The surface this binder covers is mostly helical, made of two stretches of a bacterial DUF4376 domain-containing protein and a short piece of loop. Leucines, isoleucines, valines and a methionine lie there among serines, asparagines and a few charged residues.

The target sequence: IISYEIKEKTLEELKELKLEELKAIKEEKLLFMPFKNTTFQIDTEAKINISGKVSEIMLANLNNTPLENIAWIDKDNKIITLNKEEFLEFGVGIAKYTESIIFKNDELRNKVKNATSLEELNLIAWESEK

The starting design, an 89-residue helical minibinder: SEEEREKYFEEGIELIEELIELMMSFLASEEAVEELLEEFKDFLKKVEESESKEDIQELAIDFAKAINKIFEREAREERERRRRRRRRR

Predicted starting complex, target first:
């Protein structure tokens, strides 16, 4: 058996694999957000639906027939009832959540680029911070 | 009473402003944000000039349609960008 024919990956090759792993995790996290004991889709189509509901709420308020409860569907198609304040909190939370995911990914990518050893690289993970 | 109606209307406008800011935060392009703001300004001007609640309902429906159009265009552009990235891979 000629063991030198089995090439170990270089640190730079392992960095590229880690960057791809981090990218896949980021992309999934940008599609779903935890909120109020469940998880909601927050992709581009969800934002269209949210904007439509916002328009409906505005119309109801202008006509003195305010909507008090808003039915929204989580990622598992369960109906979750939110009041107006919870729905606004949900929507505002999407922007903050999205920004936090983007910034954390950027920080993790920088740690990967700056790593000088395999040991250092292996400590870099999305779930390593609380 | 007239006083209660005016207070309710003012609280509704404050809510609408918060909701518009939320929608602006969902838009990626400066052009879309400017377009949303122009639609909102036009809506408010027409509401101020309005003589009846039925007119305001029509204005709100027209505004909602304009908002949906902006967001649908943004969604289409985002799907197109994702297709290009997948083809490169």
């Amino acid at each position: 058996i000629i063991s030198y024919e089995i090439k170990e990956k270089t640190l730079e090759e392992l960095k590229e694999l880690k960057l791809e792993e981090l990218k896949a995790i980021k992309e999934e996290k940008l599609l779903f957000m935890p909120f109020k004991n469940t998880t909601f889709q927050i992709d581009t189509e969800a934002k269209i639906n949210i904007s439509g509901k916002v328009s409906e709420i505005m119309l109801a308020n202008l006509n003195n027939t305010p909507l008090e409860n808003i039915a929204w569907i989580d990622k598992d198609n369960k109906i979750i009832t939110l009041n107006k304040e919870e729905f606004l909190e949900f929507g505002v939370g999407i922007a903050k959540y999205t920004e936090s995911i983007i910034f954390k990914n950027d920080e993790l990518r920088n740690k990967v680029k700056n790593a000088t050893s395999l040991e250092e690289l292996n400590l870099i993970a999305w779930e390593s911070e609380k | 009473s007239e006083e209660e109606r005016e207070k309710y209307f003012e609280e509704g406008i404050e809510l609408i402003e918060e909701l518009i800011e939320l929608m602006m935060s969902f838009l990626a392009s400066e052009e879309a944000v400017e377009e949303l703001l122009e639609e909102f300004k036009d809506f408010l001007k027409k509401v101020e000039e309005s003589e009846s609640k039925e007119d305001i309902q029509e204005l709100a429906i027209d505004f909602a349609k304009a908002i949906n159009k902006i967001f649908e265009r943004e969604a289409r552009e985002e799907r197109e960008r994702r297709r290009r990235r997948r083809r490169r891979r």

All structures and binding effects here are computed, and none has been checked by experiment. Mutations are always in the binder, and each mutant is compared with the baseline, the best design up to that point.

## Mutant 1: I16V, S25P, K53Q

I16V and S25P fall in the binder's first helix, and K53Q in its third. The starting design cannot be placed reliably on the target, so the old residues have no contacts to assign.

Computed binding goes down, and the placement stays uncertain. Proline lacks the backbone NH that a helix needs, making S25P a suspect, though its effect cannot be separated from the others.

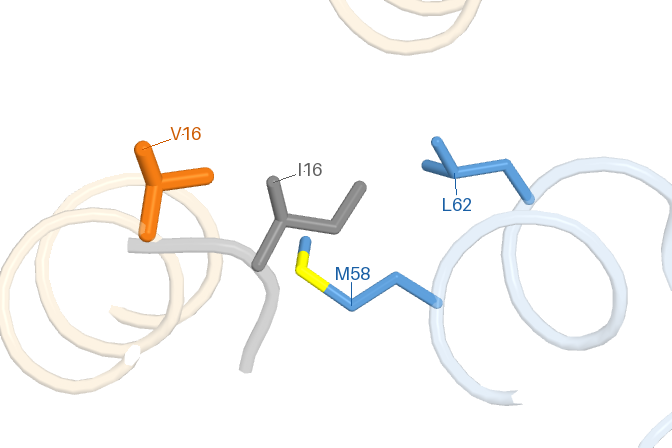
I16V near target M58 and L62, with the old side chain in gray, the new one in orange and target residues in blue. The close-ups each come from a single predicted structure, whose polar contacts are dashed; a bond that most other predictions lack is treated as absent in the text.

## Mutant 2: L19Q

L19Q puts a polar amide in place of a helix 1 leucine that has no established partners. The mutation is computed to be unfavorable. With neither version docked convincingly, contacts cannot explain why.

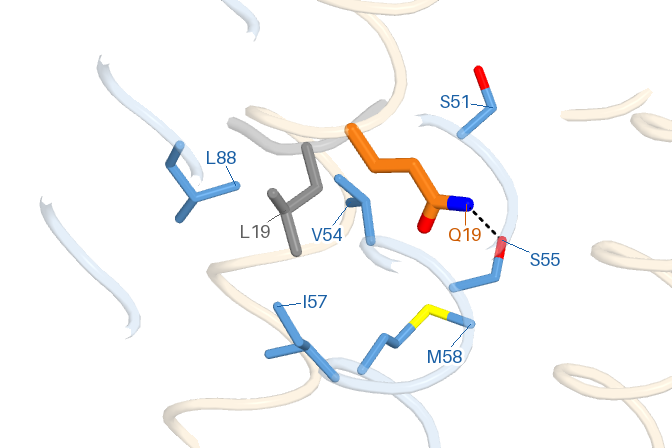
L19Q with target S51, V54, S55, I57, M58 and L88.

## Mutant 3: F43P, F63Y, F71I

Three phenylalanines with unknown contacts change together: F43P in helix 2, and F63Y and F71I in helix 3. Computed binding falls, and no dependable complex emerges. A proline within a helix could again be disruptive, but any of the three might contribute.

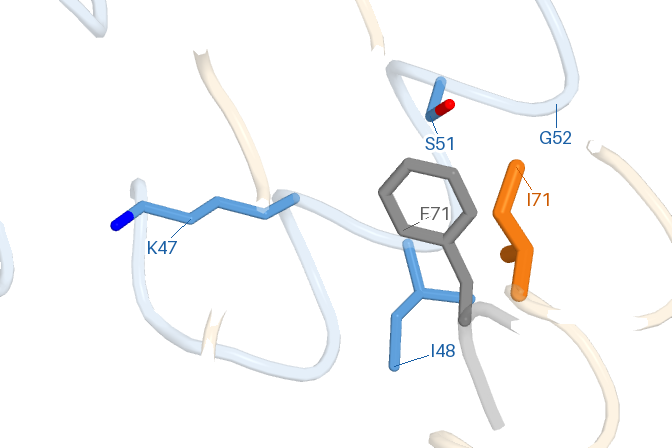
F71I alongside target K47, I48, S51 and G52.

## Mutant 4: L22I

L22I moves the branch of a helix 1 side chain closer to the backbone, keeping its size and nonpolar character. What the leucine touches is unknown. Computed binding is essentially unchanged, and the binder's position remains unresolved.

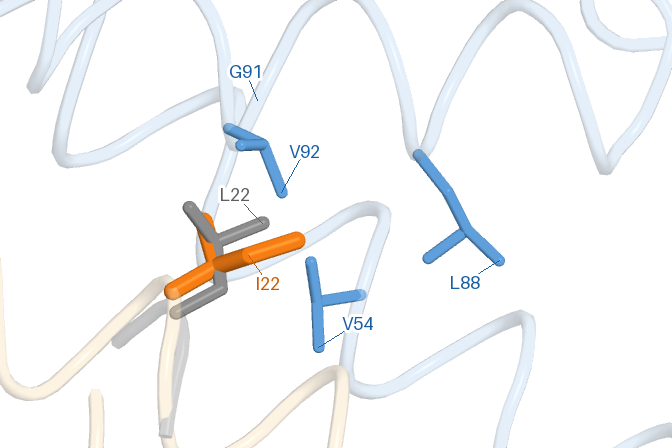
L22I near target V54, L88, G91 and V92.

## Mutant 5: F71D

F71D exchanges a helix 3 aromatic ring, whose partners are also unknown, for a short, negatively charged side chain. The result is computed to be unfavorable. Aspartate forms helices poorly and is costly to bury, either of which could matter, but there is no trustworthy interface to inspect.

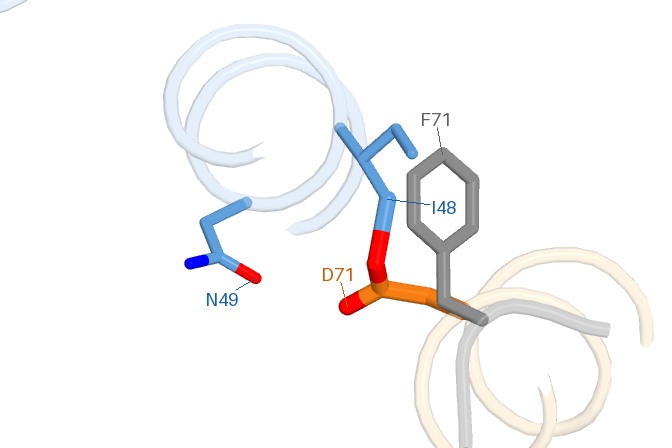
F71D with target I48 and N49, the old binder laid onto the new pose.

## Mutant 6: L22I, I56V, Q57I

This mutant combines L22I in helix 1 with I56V and Q57I in helix 3. None of the old residues has a defined contact.

Computed binding goes up sharply, and all three mutations enter the new baseline. The binder now has a well-defined position. Its I22 rests against target V54, G91 and V92, its I57 meets target L62 and N63, and its V56 makes no consistent contact with the target.

Since L22I alone made little difference, the helix 3 changes probably matter. Q57I is an appealing explanation because it gives the target's L62 a hydrophobic partner, but it is never tested apart from I56V.

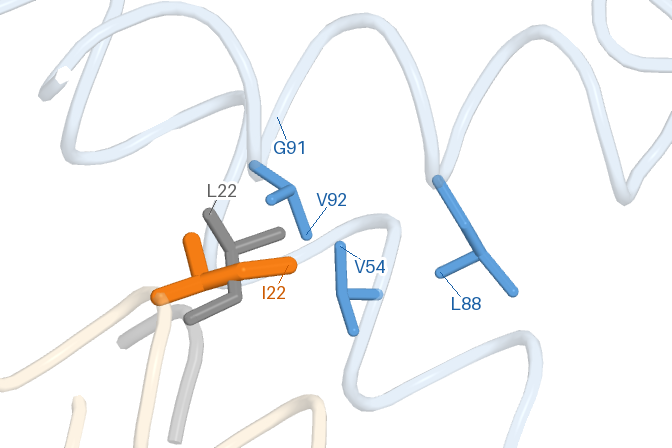
L22I among target V54, L88, G91 and V92.

## Mutant 7: L19Q

L19Q returns on the new baseline, where the binder's leucine lies against target V54 and S55. This time computed binding holds roughly steady, and the baseline keeps leucine.

The glutamine still touches V54 and forms a hydrogen bond to S55, while binder E18 picks up target V92. The polar bond may compensate for a less hydrophobic side chain. The same mutation was unfavorable in the starting design, so this tolerance seems to depend on the rest of the binder.

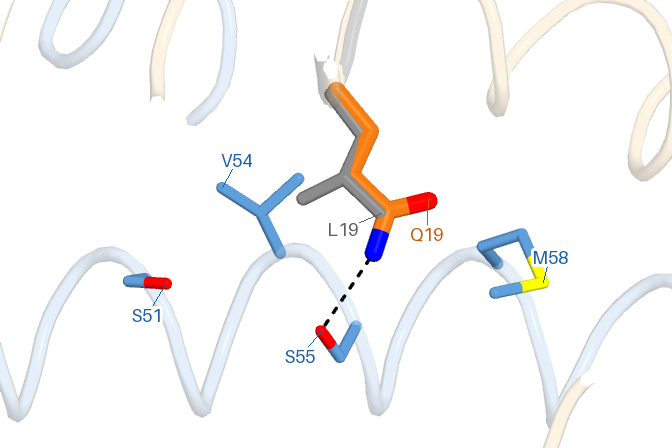
L19Q beside target S51, V54, S55 and M58.

## Mutant 8: L15A, I22V, A60H

L15A and I22V shorten two helix 1 side chains, while A60H enlarges one in helix 3. In the baseline, L15 touches target I57, M58 and N61, I22 touches target V54, G91 and V92, and A60 touches target M58.

The combination is computed to be strongly unfavorable, and the binder no longer docks reliably. Trimming two hydrophobic residues may leave gaps while histidine crowds the methionine, though the individual effects are unknown.

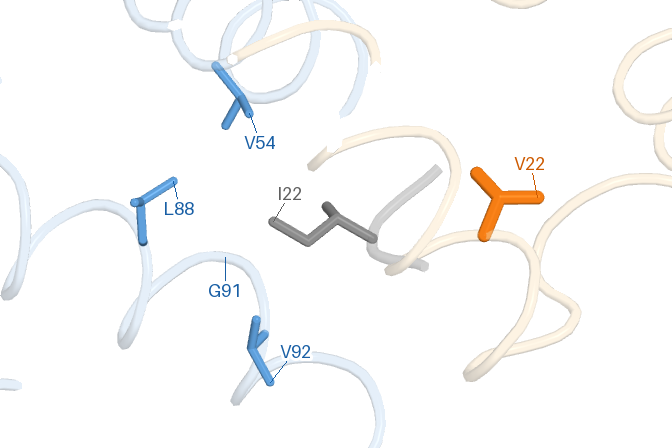
I22V with target V54, L88, G91 and V92, the variant laid onto the earlier design's pose.

## Mutant 9: Y8F, F26H, A60G

Y8F removes the hydroxyl from a tyrosine that contacts target N61 and P66 and has a backbone hydrogen bond with N61. F26H puts a smaller, more polar ring in place of one lying against target K47, I50 and I94. A60G removes the methyl group that meets target M58.

Computed binding drops steeply, and the placement becomes uncertain. Histidine may suit the two isoleucines poorly, and glycine may loosen helix 3, but no single mutation can be blamed.

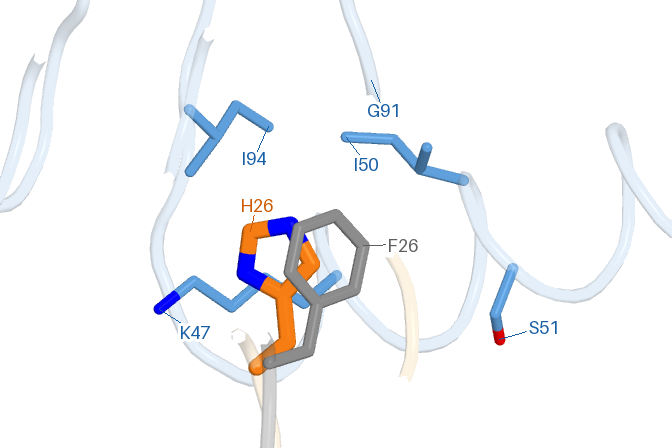
F26H with target K47, I50, S51, G91 and I94, the variant laid onto the earlier design's pose.

## Mutant 10: I16L

I16L reshapes a helix 1 side chain that touches target M58. It is computed to be unfavorable.

Leucine still reaches M58, and binder M23 gains target V54. However, binder L15 loses target I57 and M58, and binder L19 loses target S55. The different branching seems to shift how the helix sits, at the expense of neighboring contacts.

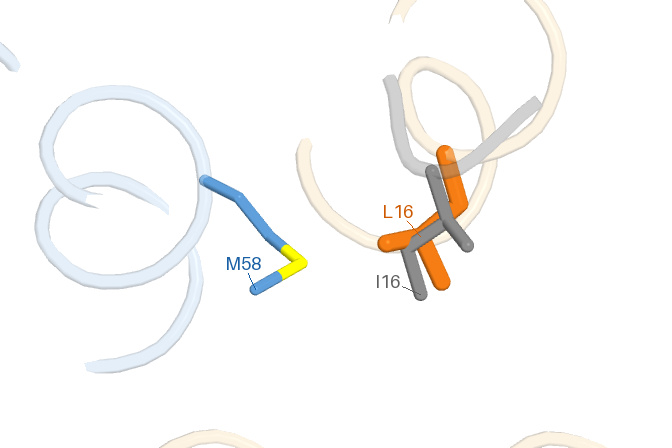
I16L next to target M58.

## Mutant 11: I22L

I22L restores the original leucine where isoleucine contacts target V54, G91 and V92. Computed binding is about the same, so I22 stays.

Leucine keeps V54 and G91 but lets go of V92. Elsewhere, binder L15 gains target L88 and binder M23 loses target S51. Either isomer appears to fill this spot, which further suggests that the gain in mutant 6 owes more to helix 3.

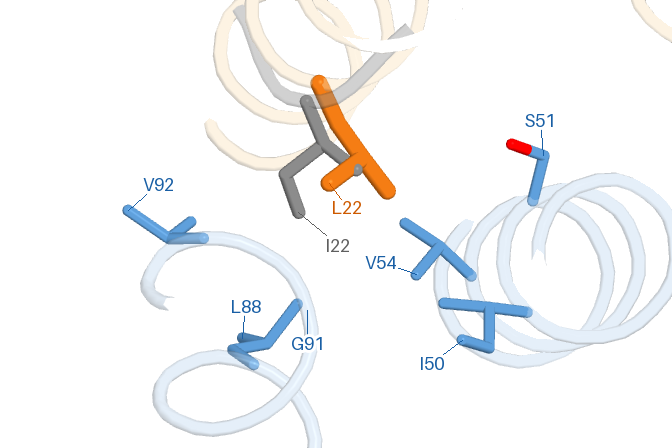
I22L with target I50, S51, V54, L88, G91 and V92.

## Mutant 12: Y8N

Y8N replaces a large aromatic residue early in helix 1 with a small amide. The tyrosine leans on target N61 and P66 and has a backbone hydrogen bond with N61.

Computed binding goes up, and Y8N joins the baseline. Asparagine keeps the backbone bond and the P66 contact, and adds a hydrogen bond to target N64. Here the target's helix gives way to an asparagine-rich edge, and a compact group that can both donate and accept hydrogen bonds probably suits it better than a bulky ring.

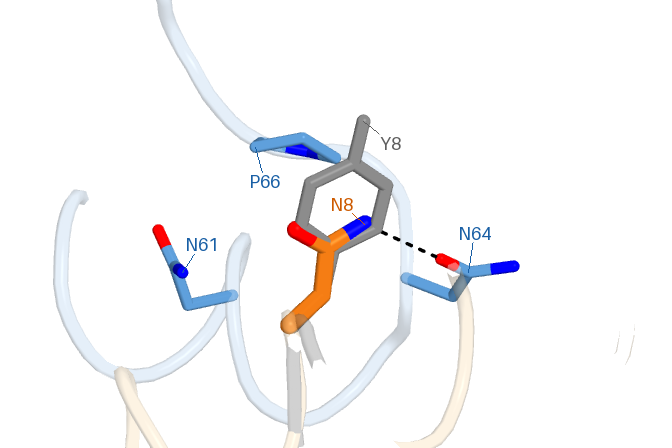
Y8N near target N61, N64 and P66.

## Mutant 13: L15I, I16V, A60L

L15I, I16V and A60L alter three binder residues that all touch target M58. L15 also contacts target I57 and N61.

Together they are computed to be highly unfavorable. All three new side chains still meet M58. I15 gains target L88 but loses target I57 and N61, while L60 extends to target L62. Every replacement is hydrophobic, so the likely problem is shape around the methionine, although which mutation matters most is unresolved.

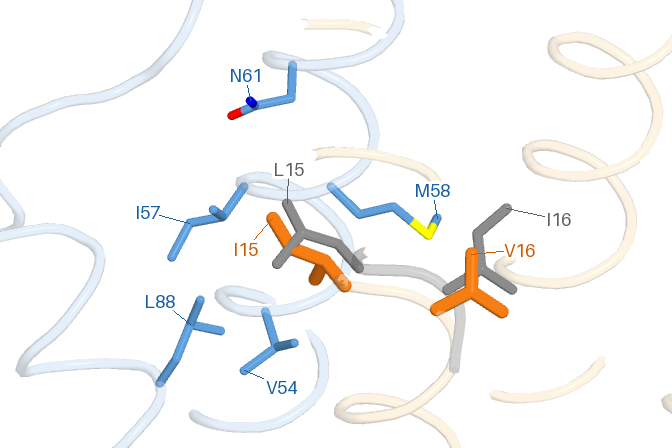
L15I and I16V with target V54, I57, M58, N61 and L88.

## Mutant 14: E11Q

E11Q removes the charge from a helix 1 glutamate that hydrogen bonds to target N61. The change is computed to be roughly neutral and is not kept. Glutamine makes a hydrogen bond to the same residue, suggesting that this contact needs a polar group but no charge.

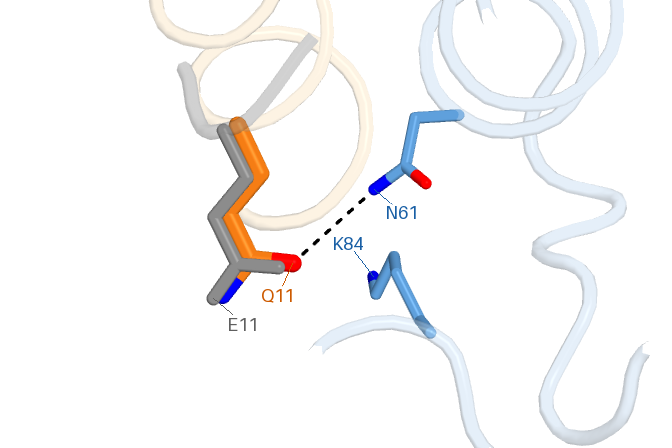
E11Q with target N61 and K84.

## Mutant 15: I61R

I61R introduces a long, positively charged side chain in helix 3, where the binder's isoleucine contacts target L59. Computed binding hardly moves, and the baseline stands. Arginine only grazes target L59 and N63, so the original contact probably contributes little.

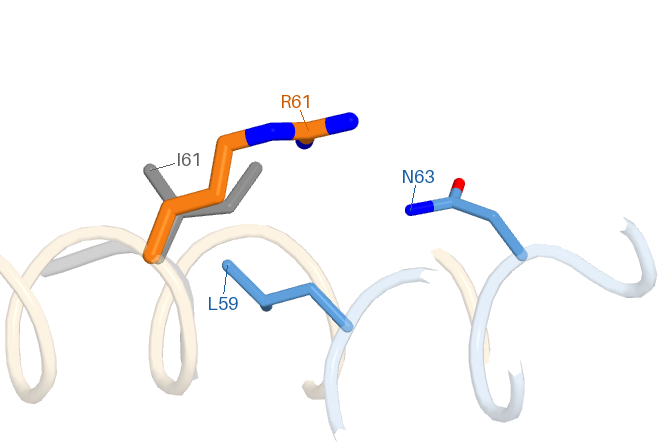
I61R near target L59 and N63.

## Mutant 16: F9Y

F9Y adds a hydroxyl to a helix 1 ring that rests on target L62. There is no appreciable change in computed binding, and F9 remains. Tyrosine meets the same leucine, so the ring likely does the work in both versions.

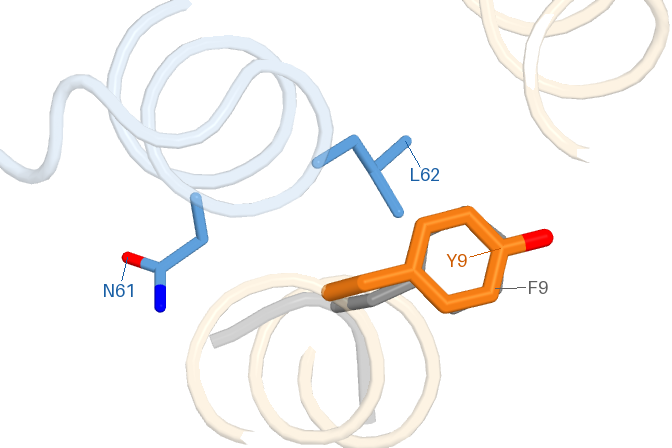
F9Y beside target N61 and L62.

## Mutant 17: F71L

F71L substitutes a smaller aliphatic side chain for the helix 3 phenylalanine, which touches target I48 and S51. The mutation is computed to be favorable and is carried forward.

Leucine keeps only I48, and binder M23 loses target S51. In exchange, binder E72 reaches target I48 and binder R79 forms a salt bridge with target E45. Removing the ring may let this end of the helix settle against the target. Small size alone is unlikely to suffice: aspartate was unfavorable in the starting design, whereas leucine remains hydrophobic and forms helices well.

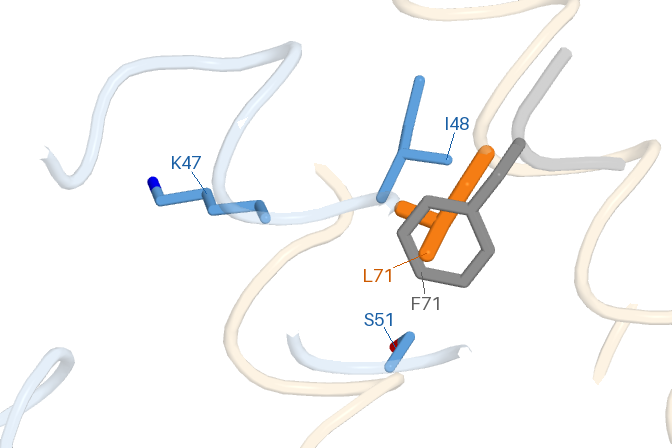
F71L with target K47, I48 and S51.

## Mutant 18: F26W

F26W enlarges the helix 1 ring that sits against target K47, I50 and I94. Computed binding goes down.

Tryptophan keeps those partners, adds target S51 and G91, and hydrogen bonds to the G91 backbone. Yet binder L19 loses target S55, and binder I22 loses target V54. The larger ring may prop the helix away from the surface, costing more than its own new contacts return.

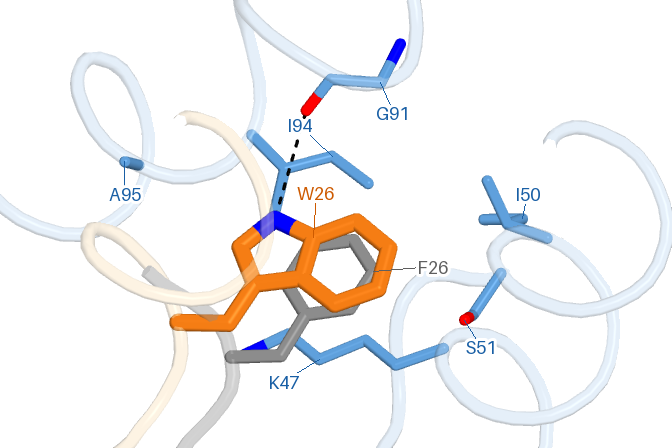
F26W among target K47, I50, S51, G91, I94 and A95.

## Mutant 19: N8V, L15Y, E18F

N8V removes the amide from a residue that hydrogen bonds to target N64, has a backbone bond with N61 and touches P66. L15Y and E18F add aromatic rings to helix 1, where L15 now contacts target I57, M58, N61 and L88, and E18 contacts target L88 and V92.

Computed binding falls a long way, and a reliable docking position is lost. Valine cannot make side-chain hydrogen bonds, and two rings might crowd the target's L88, but these possibilities are not tested separately.

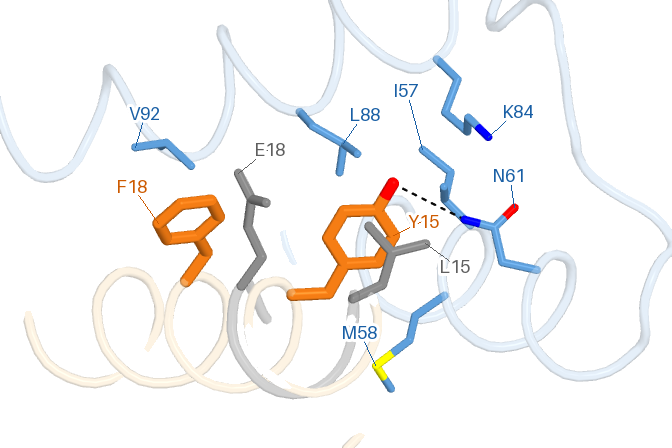
L15Y and E18F with target I57, M58, N61, K84, L88 and V92.

## The resulting design

The best design overall is mutant 17, which carries Y8N, L22I, I56V, Q57I and F71L. Its computed binding is far better than that of the starting design, and its interface is predicted with confidence.

Its sequence: SEEEREKNFEEGIELIEELIEIMMSFLASEEAVEELLEEFKDFLKKVEESESKEDVIELAIDFAKAINKILEREAREERERRRRRRRRR

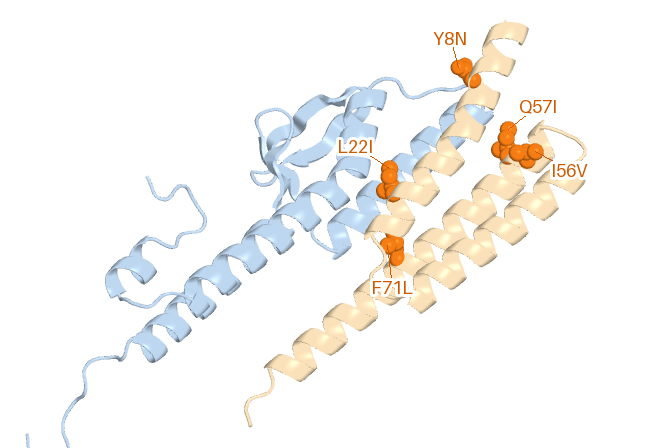
The whole final complex, with the target in pale blue, the binder in pale orange and side chains that differ from the start as orange spheres.

## What this target wants

The predictions favor a closely fitted hydrophobic center. Binder L15, I16 and A60 surround target M58, and every mutant that alters them has lower computed binding, although only I16L is tested alone. Further along helix 1, position 22 takes isoleucine or leucine against target V54 and G91, and phenylalanine suits position 26 against target I50 and I94. In helix 3, the models favor leucine at 71 beside target I48, accompanied by the salt bridge from binder R79 to target E45. They also favor V56 and I57 as a pair, with the isoleucine facing target L62.

At the polar edge, the predictions favor asparagine at binder position 8, bonding to target N61 and N64, with glutamate or glutamine at 11. There is latitude elsewhere in the docked binder: position 9 accepts phenylalanine or tyrosine, 19 leucine or glutamine, and 61 isoleucine or arginine.

The models argue against tryptophan at 26, leucine at 16 and aspartate at 71, and less directly against prolines within helices or several simultaneous changes of shape around target M58. A side chain that gains contacts of its own can still lower computed binding, apparently by disturbing those of its neighbors.